User: The target is Thoeris anti-defense 2-like domain-containing protein.

Target sequence: MHINEAVKQALEVGGEIYRESAKLDCSDIYATIKPTNSYDTCILIVKAKKRNKRSSRNWNPTADDLIADDWQVIKE

Starting minibinder: GEEEEEEEEEEEEEEELEKIYRYLSKLITKYYEKNGKDELKEFFKKIFQKYVSKSVSENFVNQLAGMGPQEATLIIMVAIDQKEAEKRAQ

Predicted complex (target, then binder):
């Protein structure tokens, strides 16, 4: 799905979004985006299992991210 | 005391790691501004081999080079965090 629909669905279920083509060839590390309407805007979240996690507010999408059609929704 | 020495050592390790992360963040951003995708791939391969593991897949390196600098930096930080946690567990 495109990013606008993915963000909408993620907000409805309290989930996150990611691109299918950006699935890392590293089974232990995942990158997702949590959409918000807060001052943090969309939050980039990178996890390695439950233990190692970093986040960065104000995710900066690329042009490719904005036009992509491979966005998926995930619920933690 | 012994308790103070342990806290001091932990603070020093956190400062060292934080310095590495600040350095990597600046270096990655600069590389994105000045270099093409092929140079980024080789750069990410060297970083990963230096800080994480000598064994890194070409597909993973290609994925990092195809991302924005924010994503690539945060992923490398988490990979280093995981490596550091493995060291302490041993």
């Amino acid at each position: 799905m495109h990013i606008n629909e993915a963000v909408k669905q993620a907000l409805e279920v309290g989930g996150e979004i990611y691109r299918e083509s950006a699935k890392l060839d590293c089974s232990d590390i995942y990158a997702t985006i949590k959409p918000t309407n807060s001052y943090d805007t969309c939050i980039l979240i990178v996890k390695a299992k439950k233990r190692n996690k970093r986040s960065s507010r104000n995710w900066n999408p690329t042009a490719d991210d904005l036009i992509a059609d491979d966005w998926q929704v995930i619920k933690e | 005391g012994e308790e103070e020495e342990e806290e001091e050592e932990e603070e020093e390790e956190e400062e060292e790691l934080e310095k590495i992360y600040r350095y990597l963040s600046k270096l990655i951003t600069k590389y994105y501004e000045k270099n093409g995708k092929d140079e980024l791939k080789e750069f990410f391969k060297k970083i990963f081999q230096k800080y994480v593991s000598k064994s890194v897949s070409e597909n993973f390196v290609n994925q990092l080079a195809g991302m924005g600098p924010q994503e690539a930096t945060l992923i490398i930080m988490v990979a280093i965090d995981q490596k550091e946690a493995e060291k302490r567990a041993q």

Reply: All structures and binding outcomes here are computed predictions, with no experiment behind them.

User: The first round changes the binder by Lys34→Phe/Gly68→Ser/Gln82→Glu. Lys34 has no stable contact, Gly68 grazes target Thr62, and Gln82, in helix 4, brushes target Asp28, Ile29, Ala48 and Asn52. Which binds more strongly, variant or start?

Reply: The variant is predicted to be stronger and becomes the parent. Glu82 rests against target Ala48 and hydrogen-bonds to target Asn52, while Ser68 only skims the surface. Glu82 may explain the gain, but no substitution is tested alone.

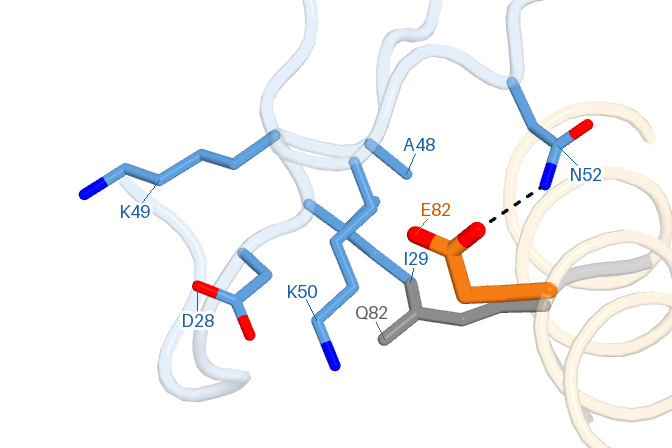
Gln82→Glu near target Ala48 and Asn52, with the old side chain gray, the new one orange and target residues blue. Dashes in these pictures mark polar contacts in a single prediction; the text counts only contacts that most of the models share.

User: Loop residue Ser57 hydrogen-bonds to target Asp25, and Glu82 meets target Ala48 and Asn52. What does Ser57→Ala/Glu82→Arg do to binding?

Reply: Predicted binding is reduced, so the parent stays. Arg82 forms a salt bridge with target Asp28, but both hydrogen bonds go, and binder Asn59 and Phe60 lose contact with target Asp25. The serine hydroxyl may help hold that target loop.

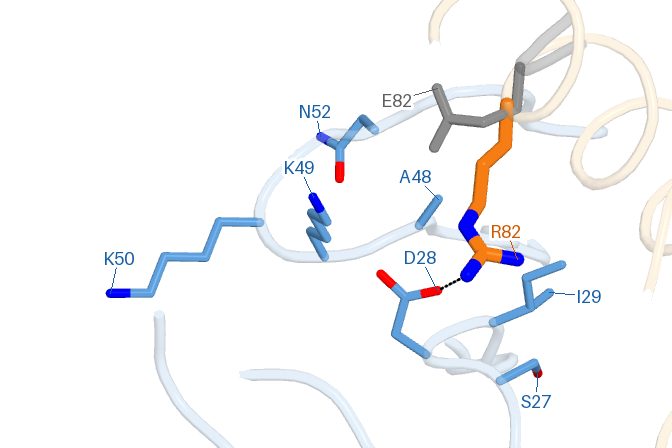
Glu82→Arg near target Asp28, Ile29 and Ala48.

User: How would you characterise Ser57→Lys/Gln70→Asp/Glu82→Trp? Ser57 and Glu82 have those same partners. Gln70, in helix 4, lies against target Leu44 and Trp59 and hydrogen-bonds to target Ser56, Asn58 and Asn60.

Reply: Modelled binding is impaired. Lys57 pairs with target Asp25 and Trp82 covers target Ile29, Ala48 and their neighbours, but Asp70 disengages. Aspartate is shorter and cannot donate hydrogen bonds as glutamine does, which probably contributes.

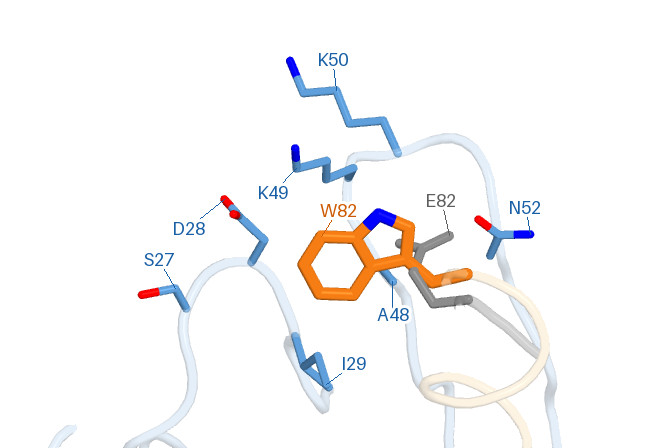
Glu82→Trp near target Asp28, Ile29, Ala48 and Lys49.

User: Rank Glu18→Ser/Met67→Phe/Ile75→Val against the parent. Glu18 has no lasting contact, loop residue Met67 grazes target Leu24, and Ile75, in helix 4, sits against target Leu24 and Val46.

Reply: The parent is expected to bind more strongly. Phe67 reaches target Ala22 and Leu24, Val75 keeps its partners, and binder Phe60 leaves target Asp25. Valine may fill this hydrophobic patch less well, though the contacts give no clear explanation.

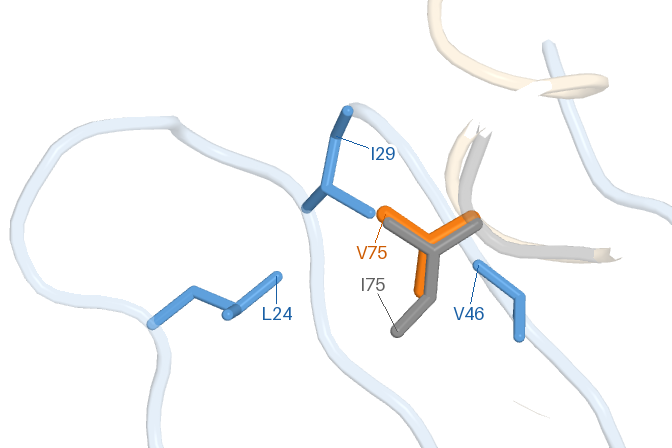
Ile75→Val near target Leu24, Ile29 and Val46.

User: Asn59, in helix 3, hydrogen-bonds to target Asp25. Asp81, in helix 4, touches target Asn52 and forms a salt bridge with target Arg54. Summarise the consequence of Asn59→Arg/Asp81→Tyr.

Reply: Computed binding falls. Arg59 still touches target Asp25 and Tyr81 leans on target Arg54, but the hydrogen bond and salt bridge vanish. Binder Tyr21 and Met77 also lose that arginine, suggesting that the acid helps position it.

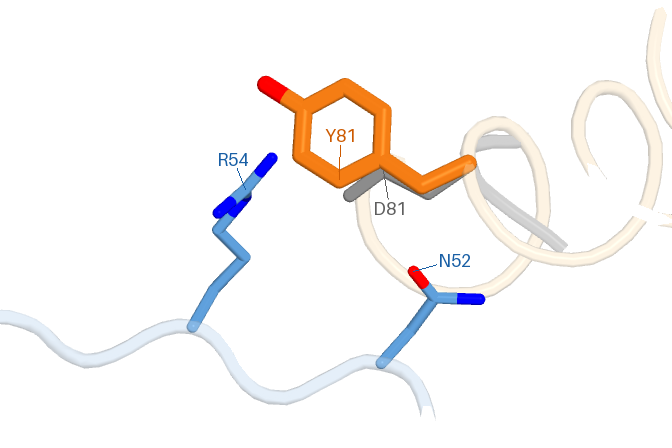
Asp81→Tyr near target Asn52 and Arg54.

User: Characterise Ser57→Phe/Asn59→Phe/Glu86→Asp. Ser57 and Asn59 both hydrogen-bond to target Asp25, while Glu86 has no regular partner.

Reply: Predicted binding is severely impaired. Phe57 finds no stable contact, Phe59 meets target Leu24 instead, and binder Phe60 and Gln63 lose part of their hold on that loop. Bulky rings lacking hydrogen-bond donors probably suit the target's aspartate poorly.

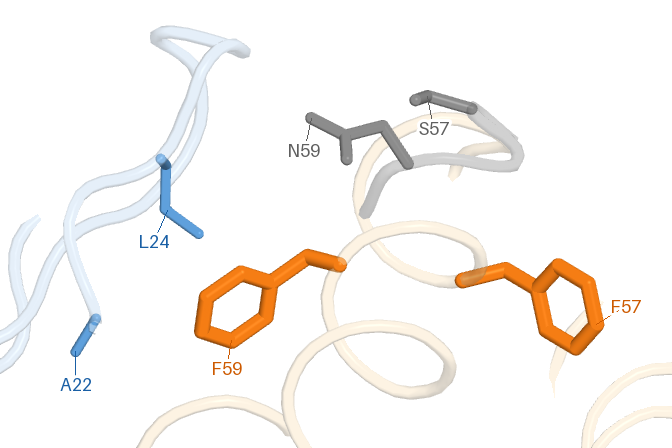
Ser57→Phe/Asn59→Phe with target Ala22 and Leu24, the old binder overlaid on the new pose.

User: Ala79, in helix 4, brushes target Ile29, and Asp81 pairs with target Arg54. Which is stronger, Ala79→Arg/Asp81→Ser or the parent?

Reply: The predictions favor the parent. Arg79 forms a salt bridge with target Asp28 and Ser81 hydrogen-bonds to target Asn52. However, target Arg54 loses its salt bridge and binder Tyr21, and binder Ser57 releases target Asp25. The new interactions apparently cannot replace the old.

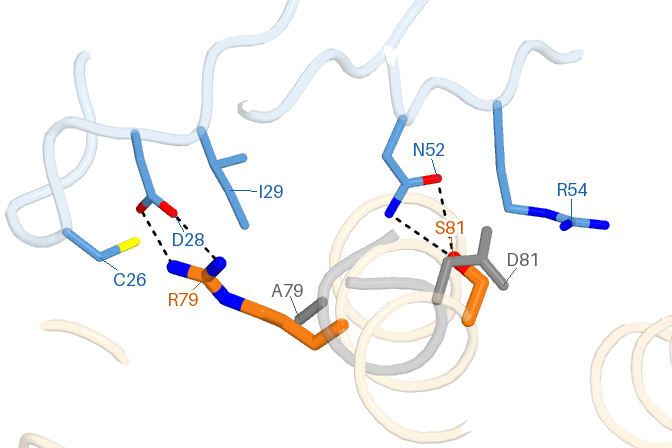
Ala79→Arg/Asp81→Ser near target Asp28, Ile29, Asn52 and Arg54.

User: What follows from Phe60→Tyr/Leu74→Glu/Glu82→Pro/Ala85→Val? Phe60 lies along target Leu24 to Cys26, and Leu74 spans the target's strands at Leu44, Val46 and Arg54 to Ser56. Glu82 bonds to target Asn52, which Ala85 grazes.

Reply: A large drop in binding is predicted. Glu74 pairs with target Arg54 but puts a charge against hydrophobic side chains, which is probably costly. Tyr60 keeps only target Leu24, and Pro82 and Val85 lose contact. Proline may also distort helix 4.

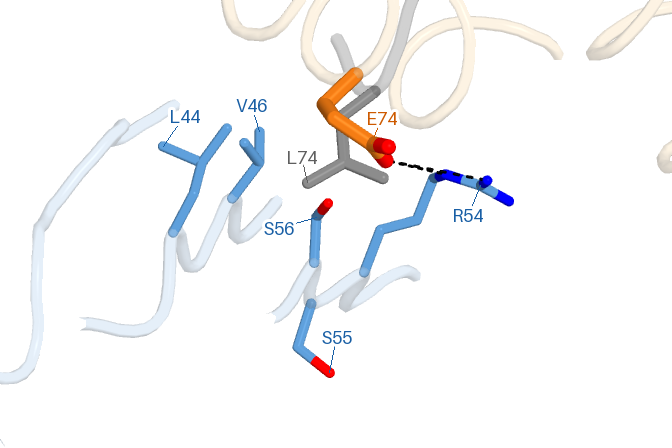
Leu74→Glu near target Leu44, Val46 and Arg54.

User: How does Glu10→Lys/Tyr21→Ala/Gln49→Leu/Ile75→Tyr fare? Tyr21, in helix 1, rests on target Arg54, and Ile75 on target Leu24 and Val46. The others lack stable contacts.

Reply: Binding is impaired in the model. Tyr75 extends its contacts and hydrogen-bonds to the backbone of target Ala31, but Ala21 loses target Arg54, and binder Ser57, Asn59 and Phe60 lose contacts with target Asp25. The larger ring may displace that loop.

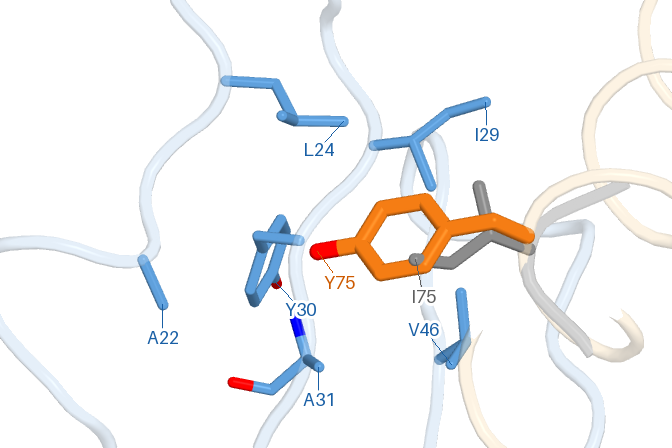
Ile75→Tyr near target Leu24, Ile29, Ala31 and Val46.

User: Rank Glu18→Ala/Tyr21→Lys/Gln70→Glu against the parent. Glu18 has no target partner, Tyr21 touches target Arg54, and Gln70 bonds to target Ser56, Asn58 and Asn60.

Reply: The parent is predicted to be far stronger. The pose shifts, Lys21 sits near the like charge of target Arg54, and Glu70 disengages. Both acids tried at position 70 lose its contacts, which suggests that the neutral amide matters beyond its length.

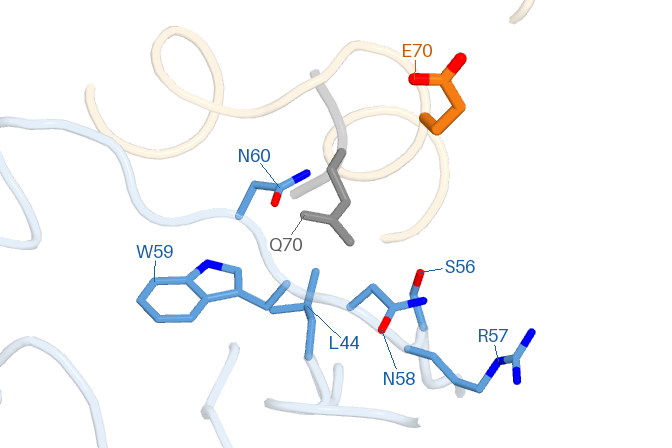
Gln70→Glu with target Ser56, Asn58, Trp59 and Asn60.

User: Late in helix 4, Ala85 skims target Asn52 and Glu86 has no lasting contact. Summarise the effect of Ala85→Leu/Glu86→Ser.

Reply: Predicted binding is essentially unaltered, and the parent stays. Leu85 touches target Lys50 and Ser86 hydrogen-bonds to it. Contacts with a presumably flexible loop lysine may be worth little.

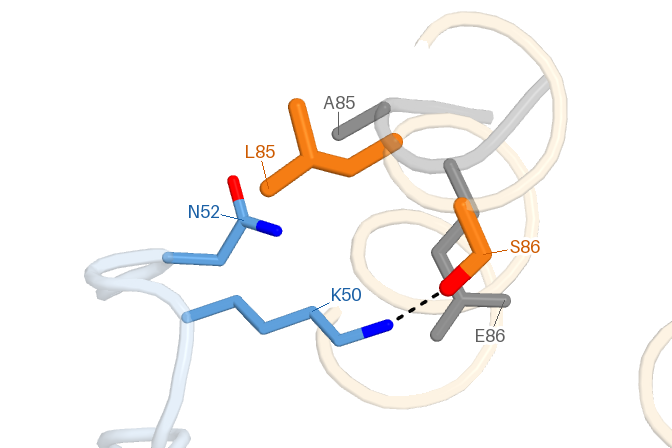
Ala85→Leu/Glu86→Ser near target Lys50 and Asn52.

User: Characterise Tyr21→Thr/Leu74→Phe/Ile75→Arg/Asp81→Glu. Tyr21, Leu74 and Asp81 all meet target Arg54, while Leu74 and Ile75 cover target Val46.

Reply: Computed binding is greatly impaired. No reliable arrangement of the complex emerges, so new contacts cannot be described. Added bulk and charge at the hydrophobic centre are plausible causes.

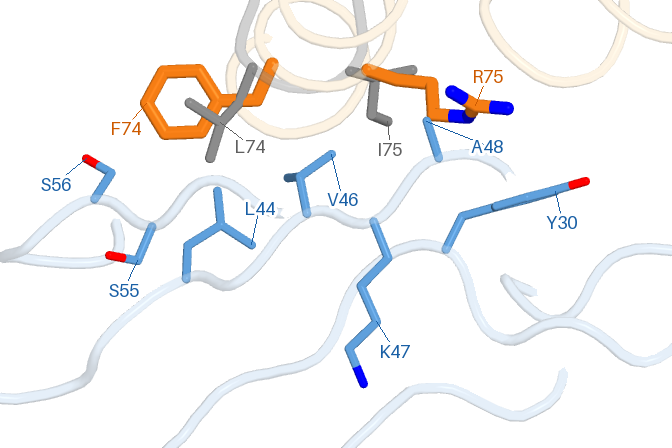
Leu74→Phe/Ile75→Arg with target Tyr30, Leu44 and Val46.

User: Neither Glu11 in helix 1 nor Phe43 in helix 2 has a stable target contact. Which binds more strongly, Glu11→Lys/Phe43→Leu or the parent?

Reply: The variant is predicted to be stronger and becomes the parent. Neither new residue engages the target, although binder Glu82 now touches target Lys50. The contacts do not really explain the gain.

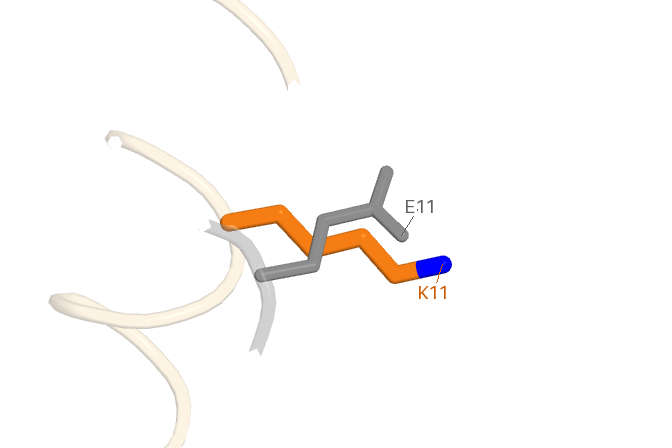
Glu11→Lys, with no target residue close enough to draw.

User: What is the consequence of Glu33→Lys/Leu40→Ile/Asn59→Gly/Glu71→Thr? Glu33 and Leu40 lack target partners. In this parent, Asn59 touches target Asp25 without a hydrogen bond, and Glu71, in helix 4, lies against target Leu44.

Reply: Modelled binding is enhanced, making this the parent. Thr71 keeps target Leu44, Gly59 only grazes target Asp25, and binder Glu82 gains salt bridges to target Lys49 and Lys53. Removing an acid that lay near target Asp65 in the starting design may help, but this round cannot separate the substitutions.

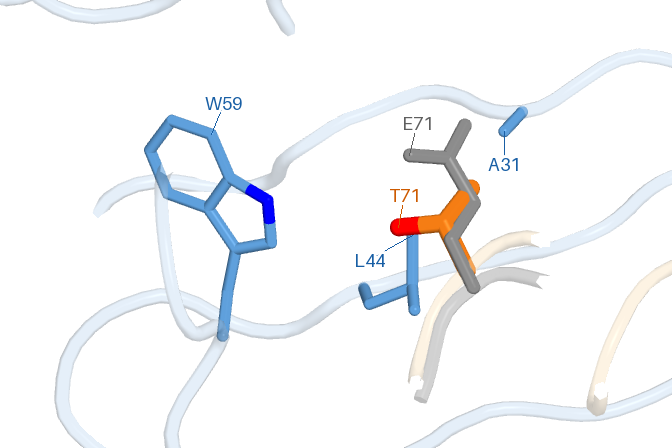
Glu71→Thr near target Ala31, Leu44 and Trp59.

User: How does Gln63→Ile/Gln70→Leu/Ile75→Tyr/Met77→Asp turn out? Gln63, in helix 3, hydrogen-bonds to the target backbone at Lys23 and Asp25, as Gln70 does at target Asn58 and Asn60. Ile75 touches target Leu24 and Val46, and Met77 target Arg54.

Reply: Predicted binding is badly impaired, and the binder's placement is too uncertain to assign contacts. Isoleucine and leucine cannot reproduce the glutamines' hydrogen bonds, a likely part of the loss.

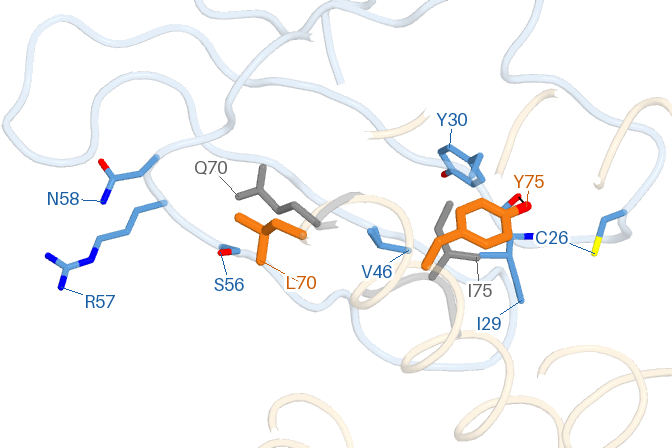
Gln70→Leu/Ile75→Tyr with target Ile29, Val46, Ser56 and Asn58.

User: Rank Leu64→Ala/Met67→Asp/Leu74→Thr/Asp81→Glu against the parent. Leu64 brushes target Leu24, Met67 rests on it, Leu74 covers target Leu44, Val46, Arg54 and Ser55, and Asp81 pairs with that arginine.

Reply: The parent is expected to bind far more strongly. Glu81 keeps the salt bridge and Thr74 most of its partners, but target Leu24 loses binder positions 63, 64 and 67, and target Arg54 loses binder Tyr21. Thinner hydrophobic coverage is the likely cost.

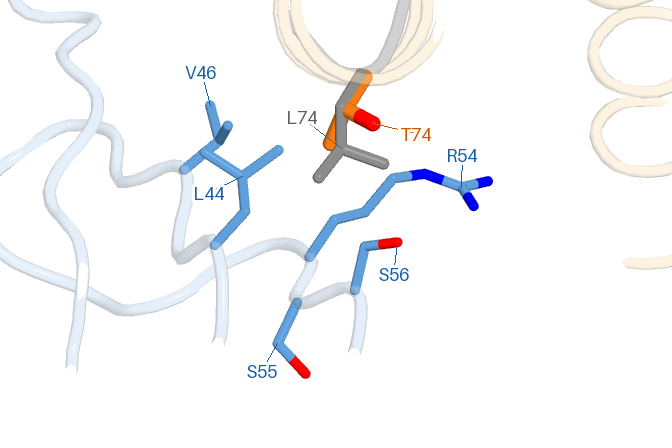
Leu74→Thr near target Leu44, Val46 and Arg54.

User: Which design is best overall?

Reply: The current parent, predicted to bind far better than the start, with a confidently modelled interface. It carries Glu11→Lys/Glu33→Lys/Lys34→Phe/Leu40→Ile/Phe43→Leu/Asn59→Gly/Gly68→Ser/Glu71→Thr/Gln82→Glu.

Final sequence: GEEEEEEEEEKEEEEELEKIYRYLSKLITKYYKFNGKDEIKELFKKIFQKYVSKSVSEGFVNQLAGMSPQTATLIIMVAIDEKEAEKRAQ

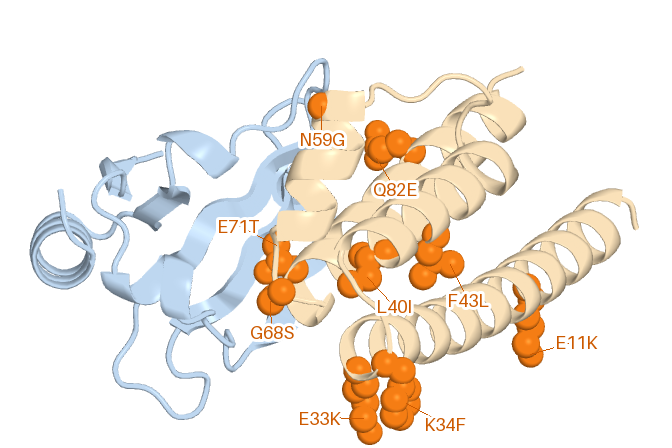
The final complex, with the target pale blue, the binder pale orange and side chains that differ from the start as orange spheres.

User: What does this target want from a binder?

Reply: Since substitutions came in groups, preferences at single positions are inferences. The predictions favor a hydrophobic centre, with binder Phe60, Met67, Leu74, Ile75 and Val78 covering target Leu24, Leu44 and Val46, and an uncharged Thr71 alongside. Around it, they favor binder Gln63 and Gln70 bonding to the target backbone, and a small hydroxyl at 57 for target Asp25. Target Arg54 appears best held by binder Tyr21, Met77 and Asp81, while binder Glu82 complements target Lys49 and Lys53.

The predictions disfavor designs with acids at 70, charge or altered size at 74 and 75, aromatic rings at 57 and 59, or no acid at 81. New contacts at the rim do not appear to compensate for losing these anchors.